Mutations in a minibinder against a WXG100 family type VII secretion target

The target was a WXG100 family type VII secretion target from Fictibacillus.

Target sequence: MDSGKIRAMAQAYSQAAGLVRECESRLRGTLEFNGGTWTGNRKEKFNSKYQDATKAFNSVVTEFMETSSELNKAALRCEQILHDLLEKERLQQLKLLELQKGGPR

Starting binder sequence: MFNIKASAKPLIEASDITHELIKILKALNGEGSDHLLRKAIKLNKKLEKALEALKELEEVFDDDDDDFFDDYLKKFRRYFRRF

Co-folded model of the target and the binder:
Amino acid sequence: MDSGKIRAMAQAYSQAAGLVRECESRLRGTLEFNGGTWTGNRKEKFNSKYQDATKAFNSVVTEFMETSSELNKAALRCEQILHDLLEKERLQQLKLLELQKGGPR
Amino acid sequence: MFNIKASAKPLIEASDITHELIKILKALNGEGSDHLLRKAIKLNKKLEKALEALKELEEVFDDDDDDFFDDYLKKFRRYFRRF
């Protein structure tokens, strides 16, 4: 798999993290909209479940962003390996050319 | 009033992206992809928990529960059981 495809996957994970953050933002709006109209046990149940959801969303966002970072690092390593191989090939061809021109002298 | 199902739409989109990435990683079936596949499966489990949390939150609002969240929870379970 080439580094371009790896970077595209990293972008997909980063985009997914943004979508999860948007979901959390919409839910916060629900709490803020309804907090003045709910009382007692129903409000307490909602707040408890909202805290559980927020924790799950933060865990998902963290994992998406960490995976995206790992993919970008893997792509960079693949690009560096290719660059190093091409540089070794270039130096070897220069060495062969020098030998053809008159050898080590 | 906000509809909890409408608030869940971005999470569903994130889960669709994750499921497509799992398909790609399974198709690669290679050495470098096993670590990434395990992370994608872990992410899918975390998304399932987030969706379950949304279902529980909706149940605080309303006893009437349709197949909306259940259909997506089946999707998460299918990816694990057929892996």

All structures and changes in binding described here were predicted by computation, and none was measured.

The first candidate carried A6V in the binder's first helix, where Ala6 made a backbone hydrogen bond to the target's Arg26. Computed binding went down, and the starting sequence remained the working design. The mutant could not be placed reliably on the target, so its contacts were unknown. A branched side chain may have fitted poorly where the backbone came so close to the target.

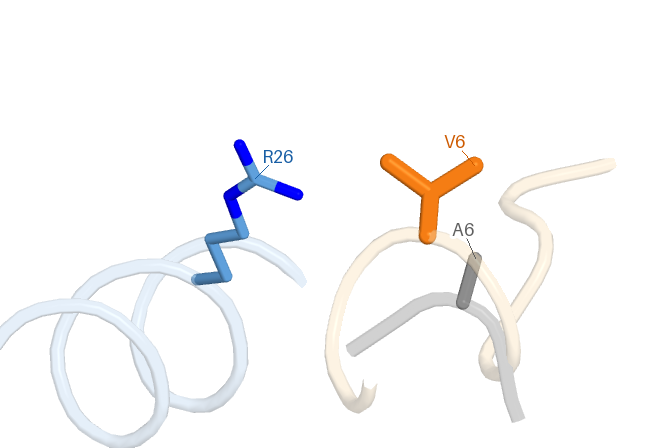
A6V beside the target's Arg26, with the old side chain in gray, the new one in orange and target residues in blue. Only one of the repeated predictions is pictured each time, with dashes for its possible hydrogen bonds; the description keeps to bonds found in a majority of the models.

E13Q removed the charge from a first-helix glutamate that only grazed the target's Leu19. Predicted binding was essentially unchanged, and the mutation was not kept. Gln13 grazed the same leucine, while the binder's Val60 gained a backbone hydrogen bond to the target's Arg42. The charge at position 13 appeared to matter little.

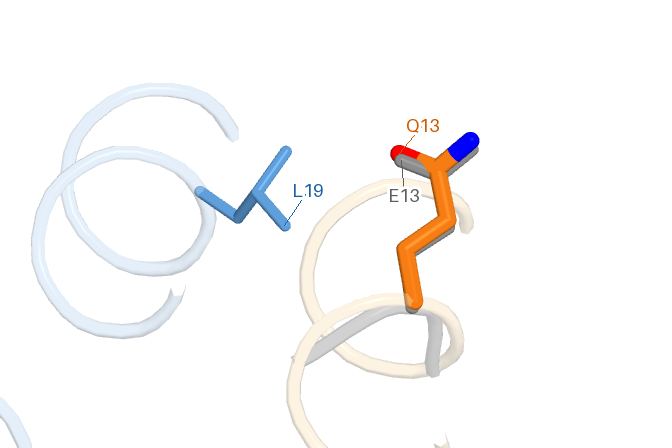
E13Q and the target's Leu19.

L57M+F61K changed the far end of the binder's second helix. Leu57 lay against the target's Phe46, Lys49 and Tyr50, while Phe61 touched Trp38 and Phe46 and made a backbone hydrogen bond to Arg42. The modelled interaction became much stronger, and this candidate became the working design. Met57 kept the leucine's partners and also reached the target's Leu27. Lys61 gave up Phe46 but retained Trp38 and the hydrogen bond. Elsewhere, the binder's Glu13 settled against the target's Leu19, and Val60 gained a backbone hydrogen bond to Arg42. The longer, flexible methionine may have filled its hydrophobic site better, although neither mutation was tested alone.

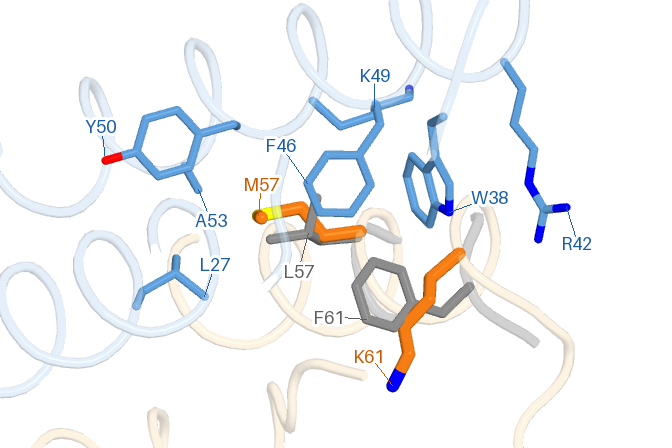
L57M+F61K among the target's Leu27, Trp38, Arg42, Phe46, Lys49 and Tyr50.

The next candidate was L28K+K46R. Leu28, in the first helix, touched the target's Met1. Lys46, in the second, hydrogen-bonded to the target's Ser59 and rested on Val60 and Glu63. The pair was predicted to impair binding and was dropped. Lys28 made no lasting contact, Arg46 kept only the hydrogen bond, and the binder's Lys42 no longer lay against the target's Glu63. Lost nonpolar contact at either site could have explained the decline.

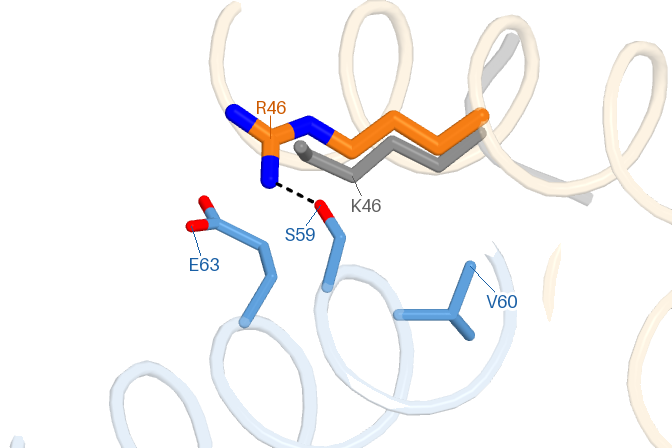
K46R with the target's Ser59, Val60 and Glu63.

D62Y replaced an aspartate at the end of the second helix that brushed the target's Arg42. This candidate was expected to be a weaker binder and was not retained. Tyr62 found no steady partner, so the ring apparently added bulk without adding to the interface.

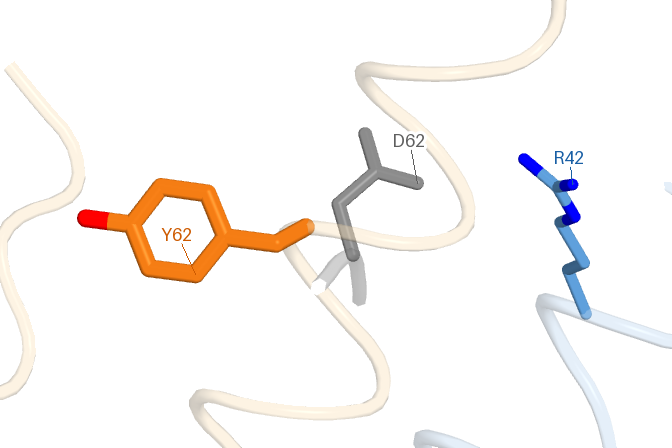
D62Y near the target's Arg42.

E13K+L21V altered the first helix, where Glu13 touched the target's Leu19 and Leu21 touched Met9, Ala12 and Tyr13. Computed binding stayed about level, leaving the working design as it was. Lys13 still met Leu19, again suggesting tolerance of charge changes. The shorter Val21 lost Ala12, but the binder's Ile24 picked up the target's Met9, perhaps compensating. The binder's Lys42 also lost its hold on the target's Glu63, and Lys46 its contact with Val60.

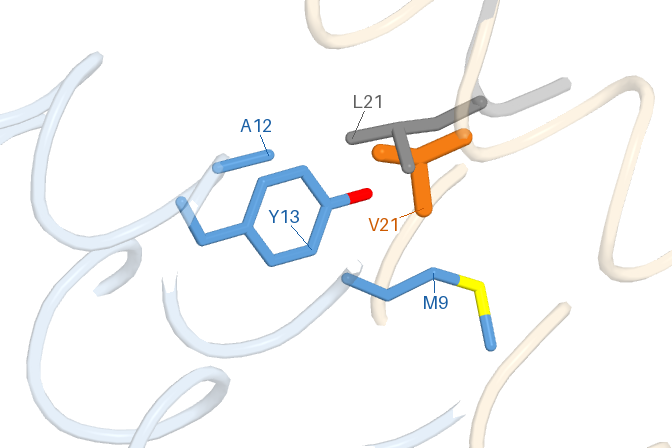
L21V with the target's Met9, Ala12 and Tyr13.

S7E+P10D introduced acidic residues near the start of the first helix. Ser7 lay against the target's Arg26 and Leu27, with hydrogen bonds to the Arg26 backbone and to Thr30. Pro10 nestled among the target's Leu19, Glu22, Cys23 and Arg26. Computed binding fell sharply, and the candidate was discarded. No dependable bound arrangement emerged. Burying carboxylates against this partly hydrophobic surface was probably costly, and Asp10 might also have repelled the target's Glu22.

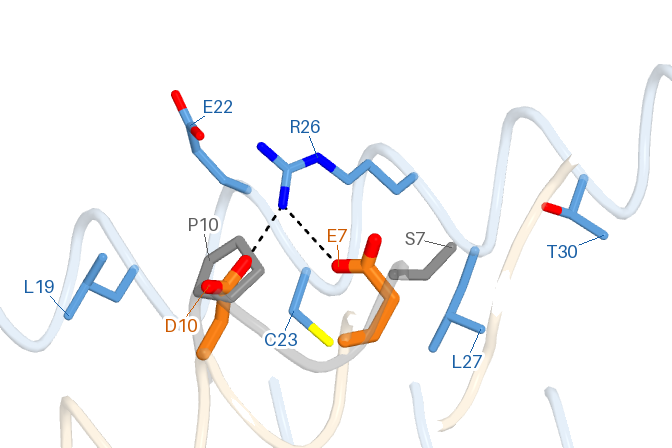
S7E+P10D with the target's Leu19, Glu22, Cys23, Arg26, Leu27 and Thr30.

L43Y enlarged a second-helix leucine that contacted the target's Tyr13, Glu63 and Phe64. It was predicted to impair binding severely and was not adopted. The binder's position on the target became uncertain. A rigid ring with a polar tip was probably too large for the space beside those aromatic residues.

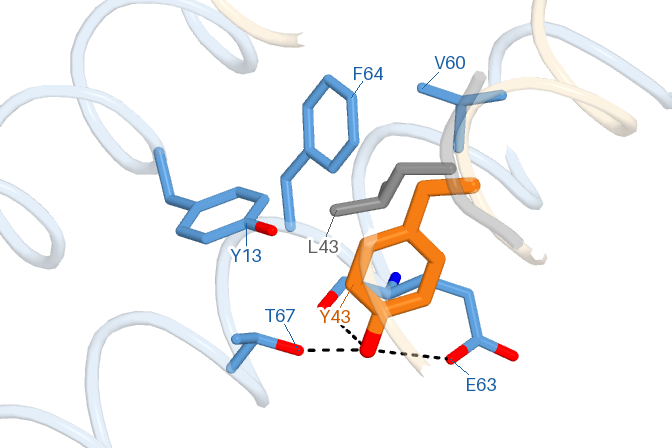
L43Y among the target's Tyr13, Val60, Glu63, Phe64 and Thr67.

I4F+S7Y placed aromatic rings near the binder's N-terminus. Ile4 touched the target's Phe46, and Ser7 made its close contacts with Arg26, Leu27 and Thr30. The modelled interaction became far weaker, so the working design stood. This complex also could not be modelled with confidence. Crowding at the small serine's site was a plausible cause, but Phe4 could have contributed.

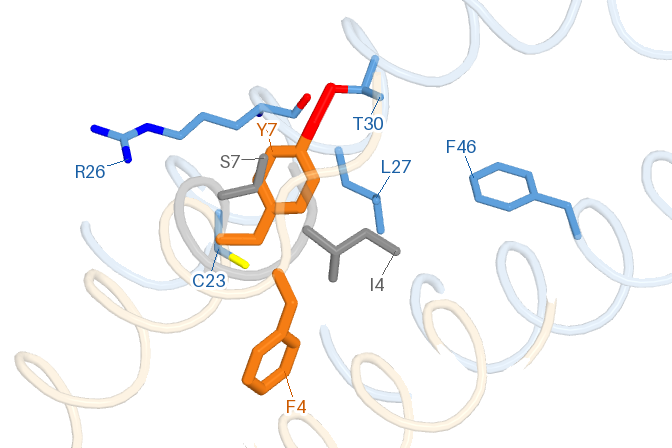
I4F+S7Y with the target's Cys23, Arg26, Leu27, Thr30 and Phe46.

L43I+V60I made conservative changes in the second helix. Leu43 contacted the target's Tyr13, Glu63 and Phe64, while Val60 lay on Lys45 and Phe46 and made a backbone hydrogen bond to Arg42. Computed binding went up, and both mutations entered the working design. Ile43 kept the same partners, Ile60 extended its reach to the target's Lys49, and the binder's Lys46 drew against the target's Ser59. Small adjustments of aliphatic shape may have tightened the fit, though the gain could not be assigned to either mutation.

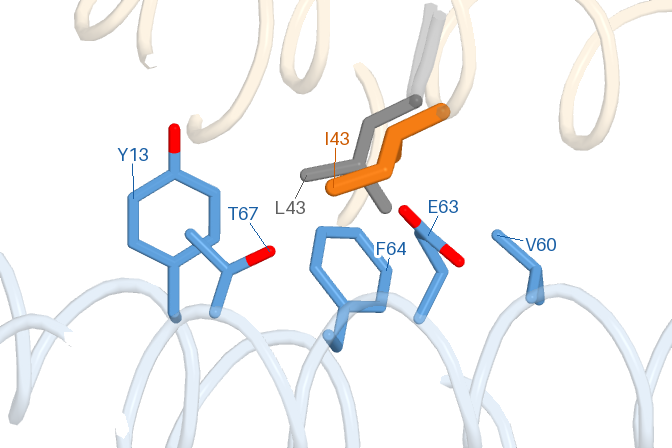
L43I among the target's Tyr13, Val60, Glu63, Phe64 and Thr67.

D62N returned to Asp62, which now had no persistent contact with the target. The candidate was expected to be a stronger binder and became the working design. Asn62 only skimmed the target's Arg42, too little to explain the gain. Tyrosine had also removed the charge, so neutrality alone seemed insufficient. A small, neutral polar residue may have suited this helix end, next to a run of binder aspartates.

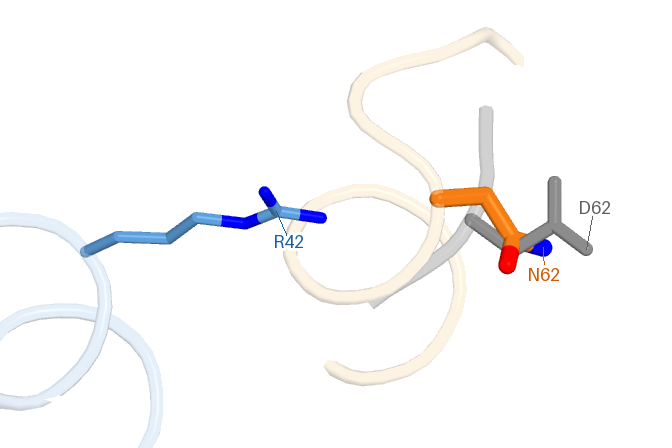
D62N near the target's Arg42.

F2Y+A14Y came next. Phe2, in the binder's N-terminal loop, sat among the target's Thr30, Leu31, Asn34, Trp38 and Phe46, and Ala14, in the first helix, touched the target's Ala16. Computed binding dropped steeply, and neither mutation was kept. Tyr2 retained only a faint contact with Thr30, whereas Tyr14 spread over the target's Ala12, Ala16, Leu19 and Phe64. The binder's Thr18 gained a hydrogen bond to the target's Tyr13, but Ala6 and Ser7 lost Arg26. Either the added hydroxyl or the bulk at position 14 might have dislodged the N-terminal segment, and the new contacts apparently did not compensate.

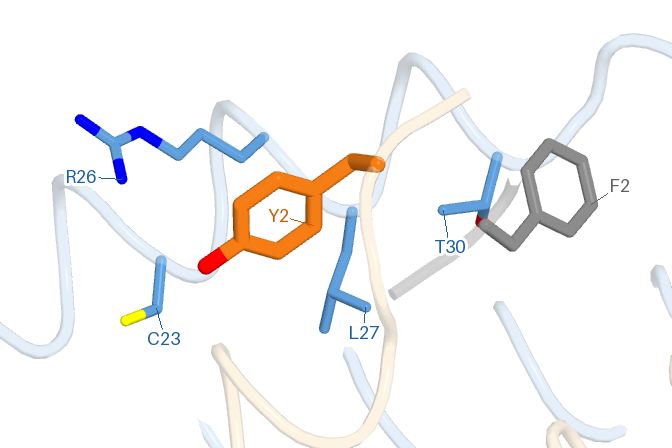
F2Y with the target's Cys23, Arg26, Leu27 and Thr30, the old binder overlaid on the new pose.

A6K+P10T changed Ala6, whose backbone bonded to the target's Arg26, and Pro10, which contacted Leu19, Glu22, Cys23 and Arg26. This was expected to be a much weaker binder and was set aside. Lys6 lost the hydrogen bond and put its positive charge beside Arg26, which both Thr10 and the binder's Ser7 ceased to touch. Charge repulsion, greater bulk at position 6 and loss of the compact proline ring could each have loosened this patch.

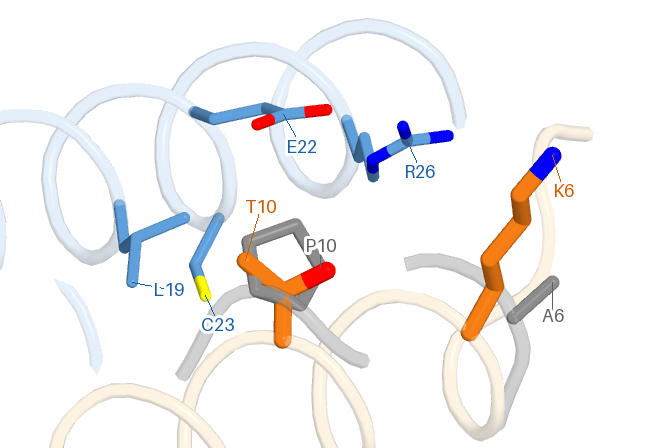
A6K+P10T with the target's Leu19, Glu22, Cys23 and Arg26.

S7A+P10T paired the same proline mutation with a change at Ser7, then resting on the target's Arg26 and Leu27. The modelled interaction weakened greatly, and the pair was rejected. Ala7 touched the target's Cys23 instead, Thr10 held only Leu19 and Cys23, and the binder's Phe2 lost the target's Thr30, Leu31 and Asn34. The N-terminal segment appeared to have shifted. Every candidate lacking Pro10 had fared badly, although each also carried another mutation.

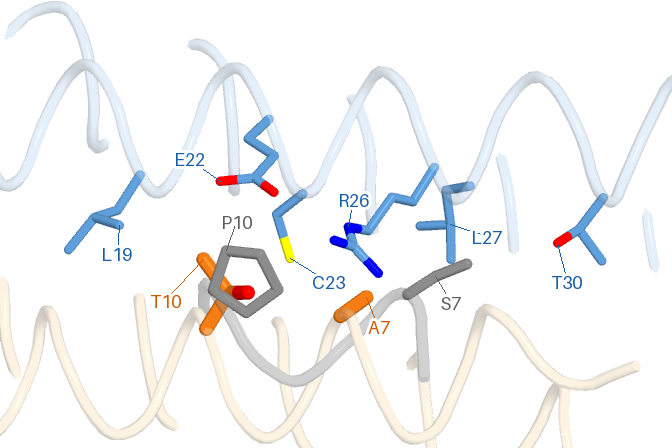
S7A+P10T with the target's Leu19, Glu22, Cys23, Arg26, Leu27 and Thr30.

H35R replaced a second-helix histidine that hydrogen-bonded to the target's Glu70. Computed binding hardly moved, and the histidine was retained. Arg35 formed a salt bridge with the same glutamate. At the edge of the interface, where water probably competed, the two interactions may have been worth about the same.

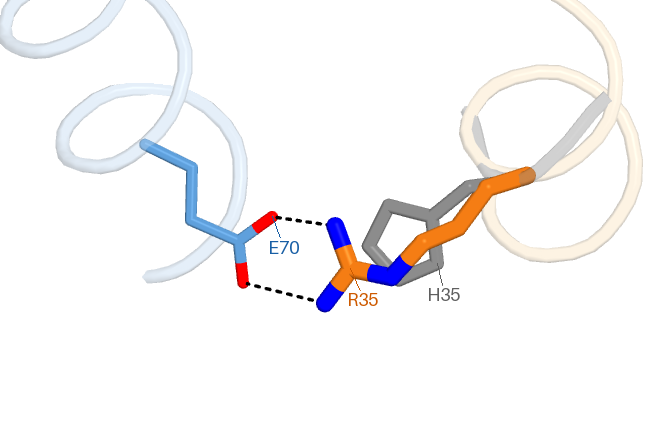
H35R and the target's Glu70.

L11F+L47F enlarged a leucine in each helix. Leu11 contacted the target's Val20, Cys23 and Phe57, and Leu47 contacted Val60 and Phe64. The pair was predicted to impair binding markedly and was not carried forward. Both phenylalanines kept those partners, but the binder's Phe2 lost the target's Leu31, Trp38 and Phe46, while Lys61 gained Asn34. The rings may have overfilled the core and displaced the N-terminal loop.

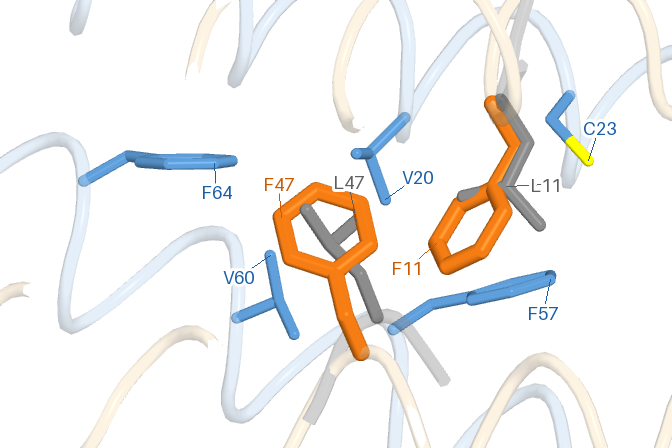
L11F+L47F with the target's Val20, Cys23, Phe57, Val60 and Phe64.

The best design overall carried L43I+L57M+V60I+F61K+D62N. It had a confidently modelled interface and was expected to be a much stronger binder than the starting design.

Final binder sequence: MFNIKASAKPLIEASDITHELIKILKALNGEGSDHLLRKAIKINKKLEKALEALKEMEEIKNDDDDDFFDDYLKKFRRYFRRF

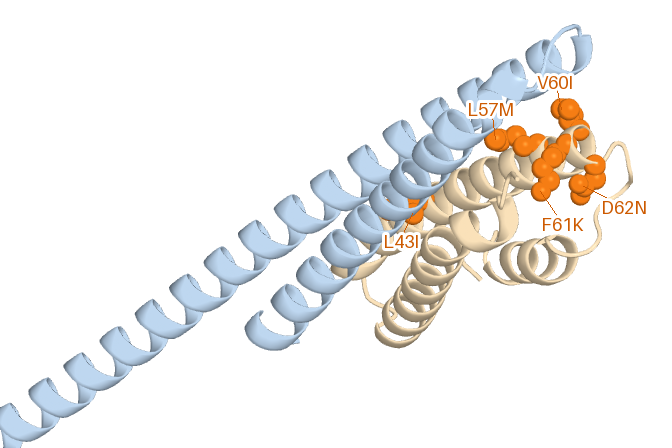
The final complex, with the target in pale blue, the binder in pale orange and the side chains that differ from the start as orange spheres.

The predictions favored two binder helices presenting aliphatic side chains to the target's hydrophobic surface. Leu11, Ile43 and Leu47 covered the region around the target's Tyr13, Val20, Phe57 and Phe64, while Met57 and Ile60 flanked its Phe46. At the binder's N-terminus, they favored keeping Phe2 against the target's Leu31, Trp38 and Phe46, and the compact Ala6, Ser7 and Pro10 around its Arg26. Binder lysines 39, 42 and 46 complemented the target's Glu63, and the second helix was best finished with Lys61 and Asn62 near its Arg42. Positions 13 and 35 tolerated other polar side chains. The predictions argued against new aromatic bulk in the closely fitted core, larger or charged residues beside the target's Arg26, and combinations that pulled Phe2 from its site.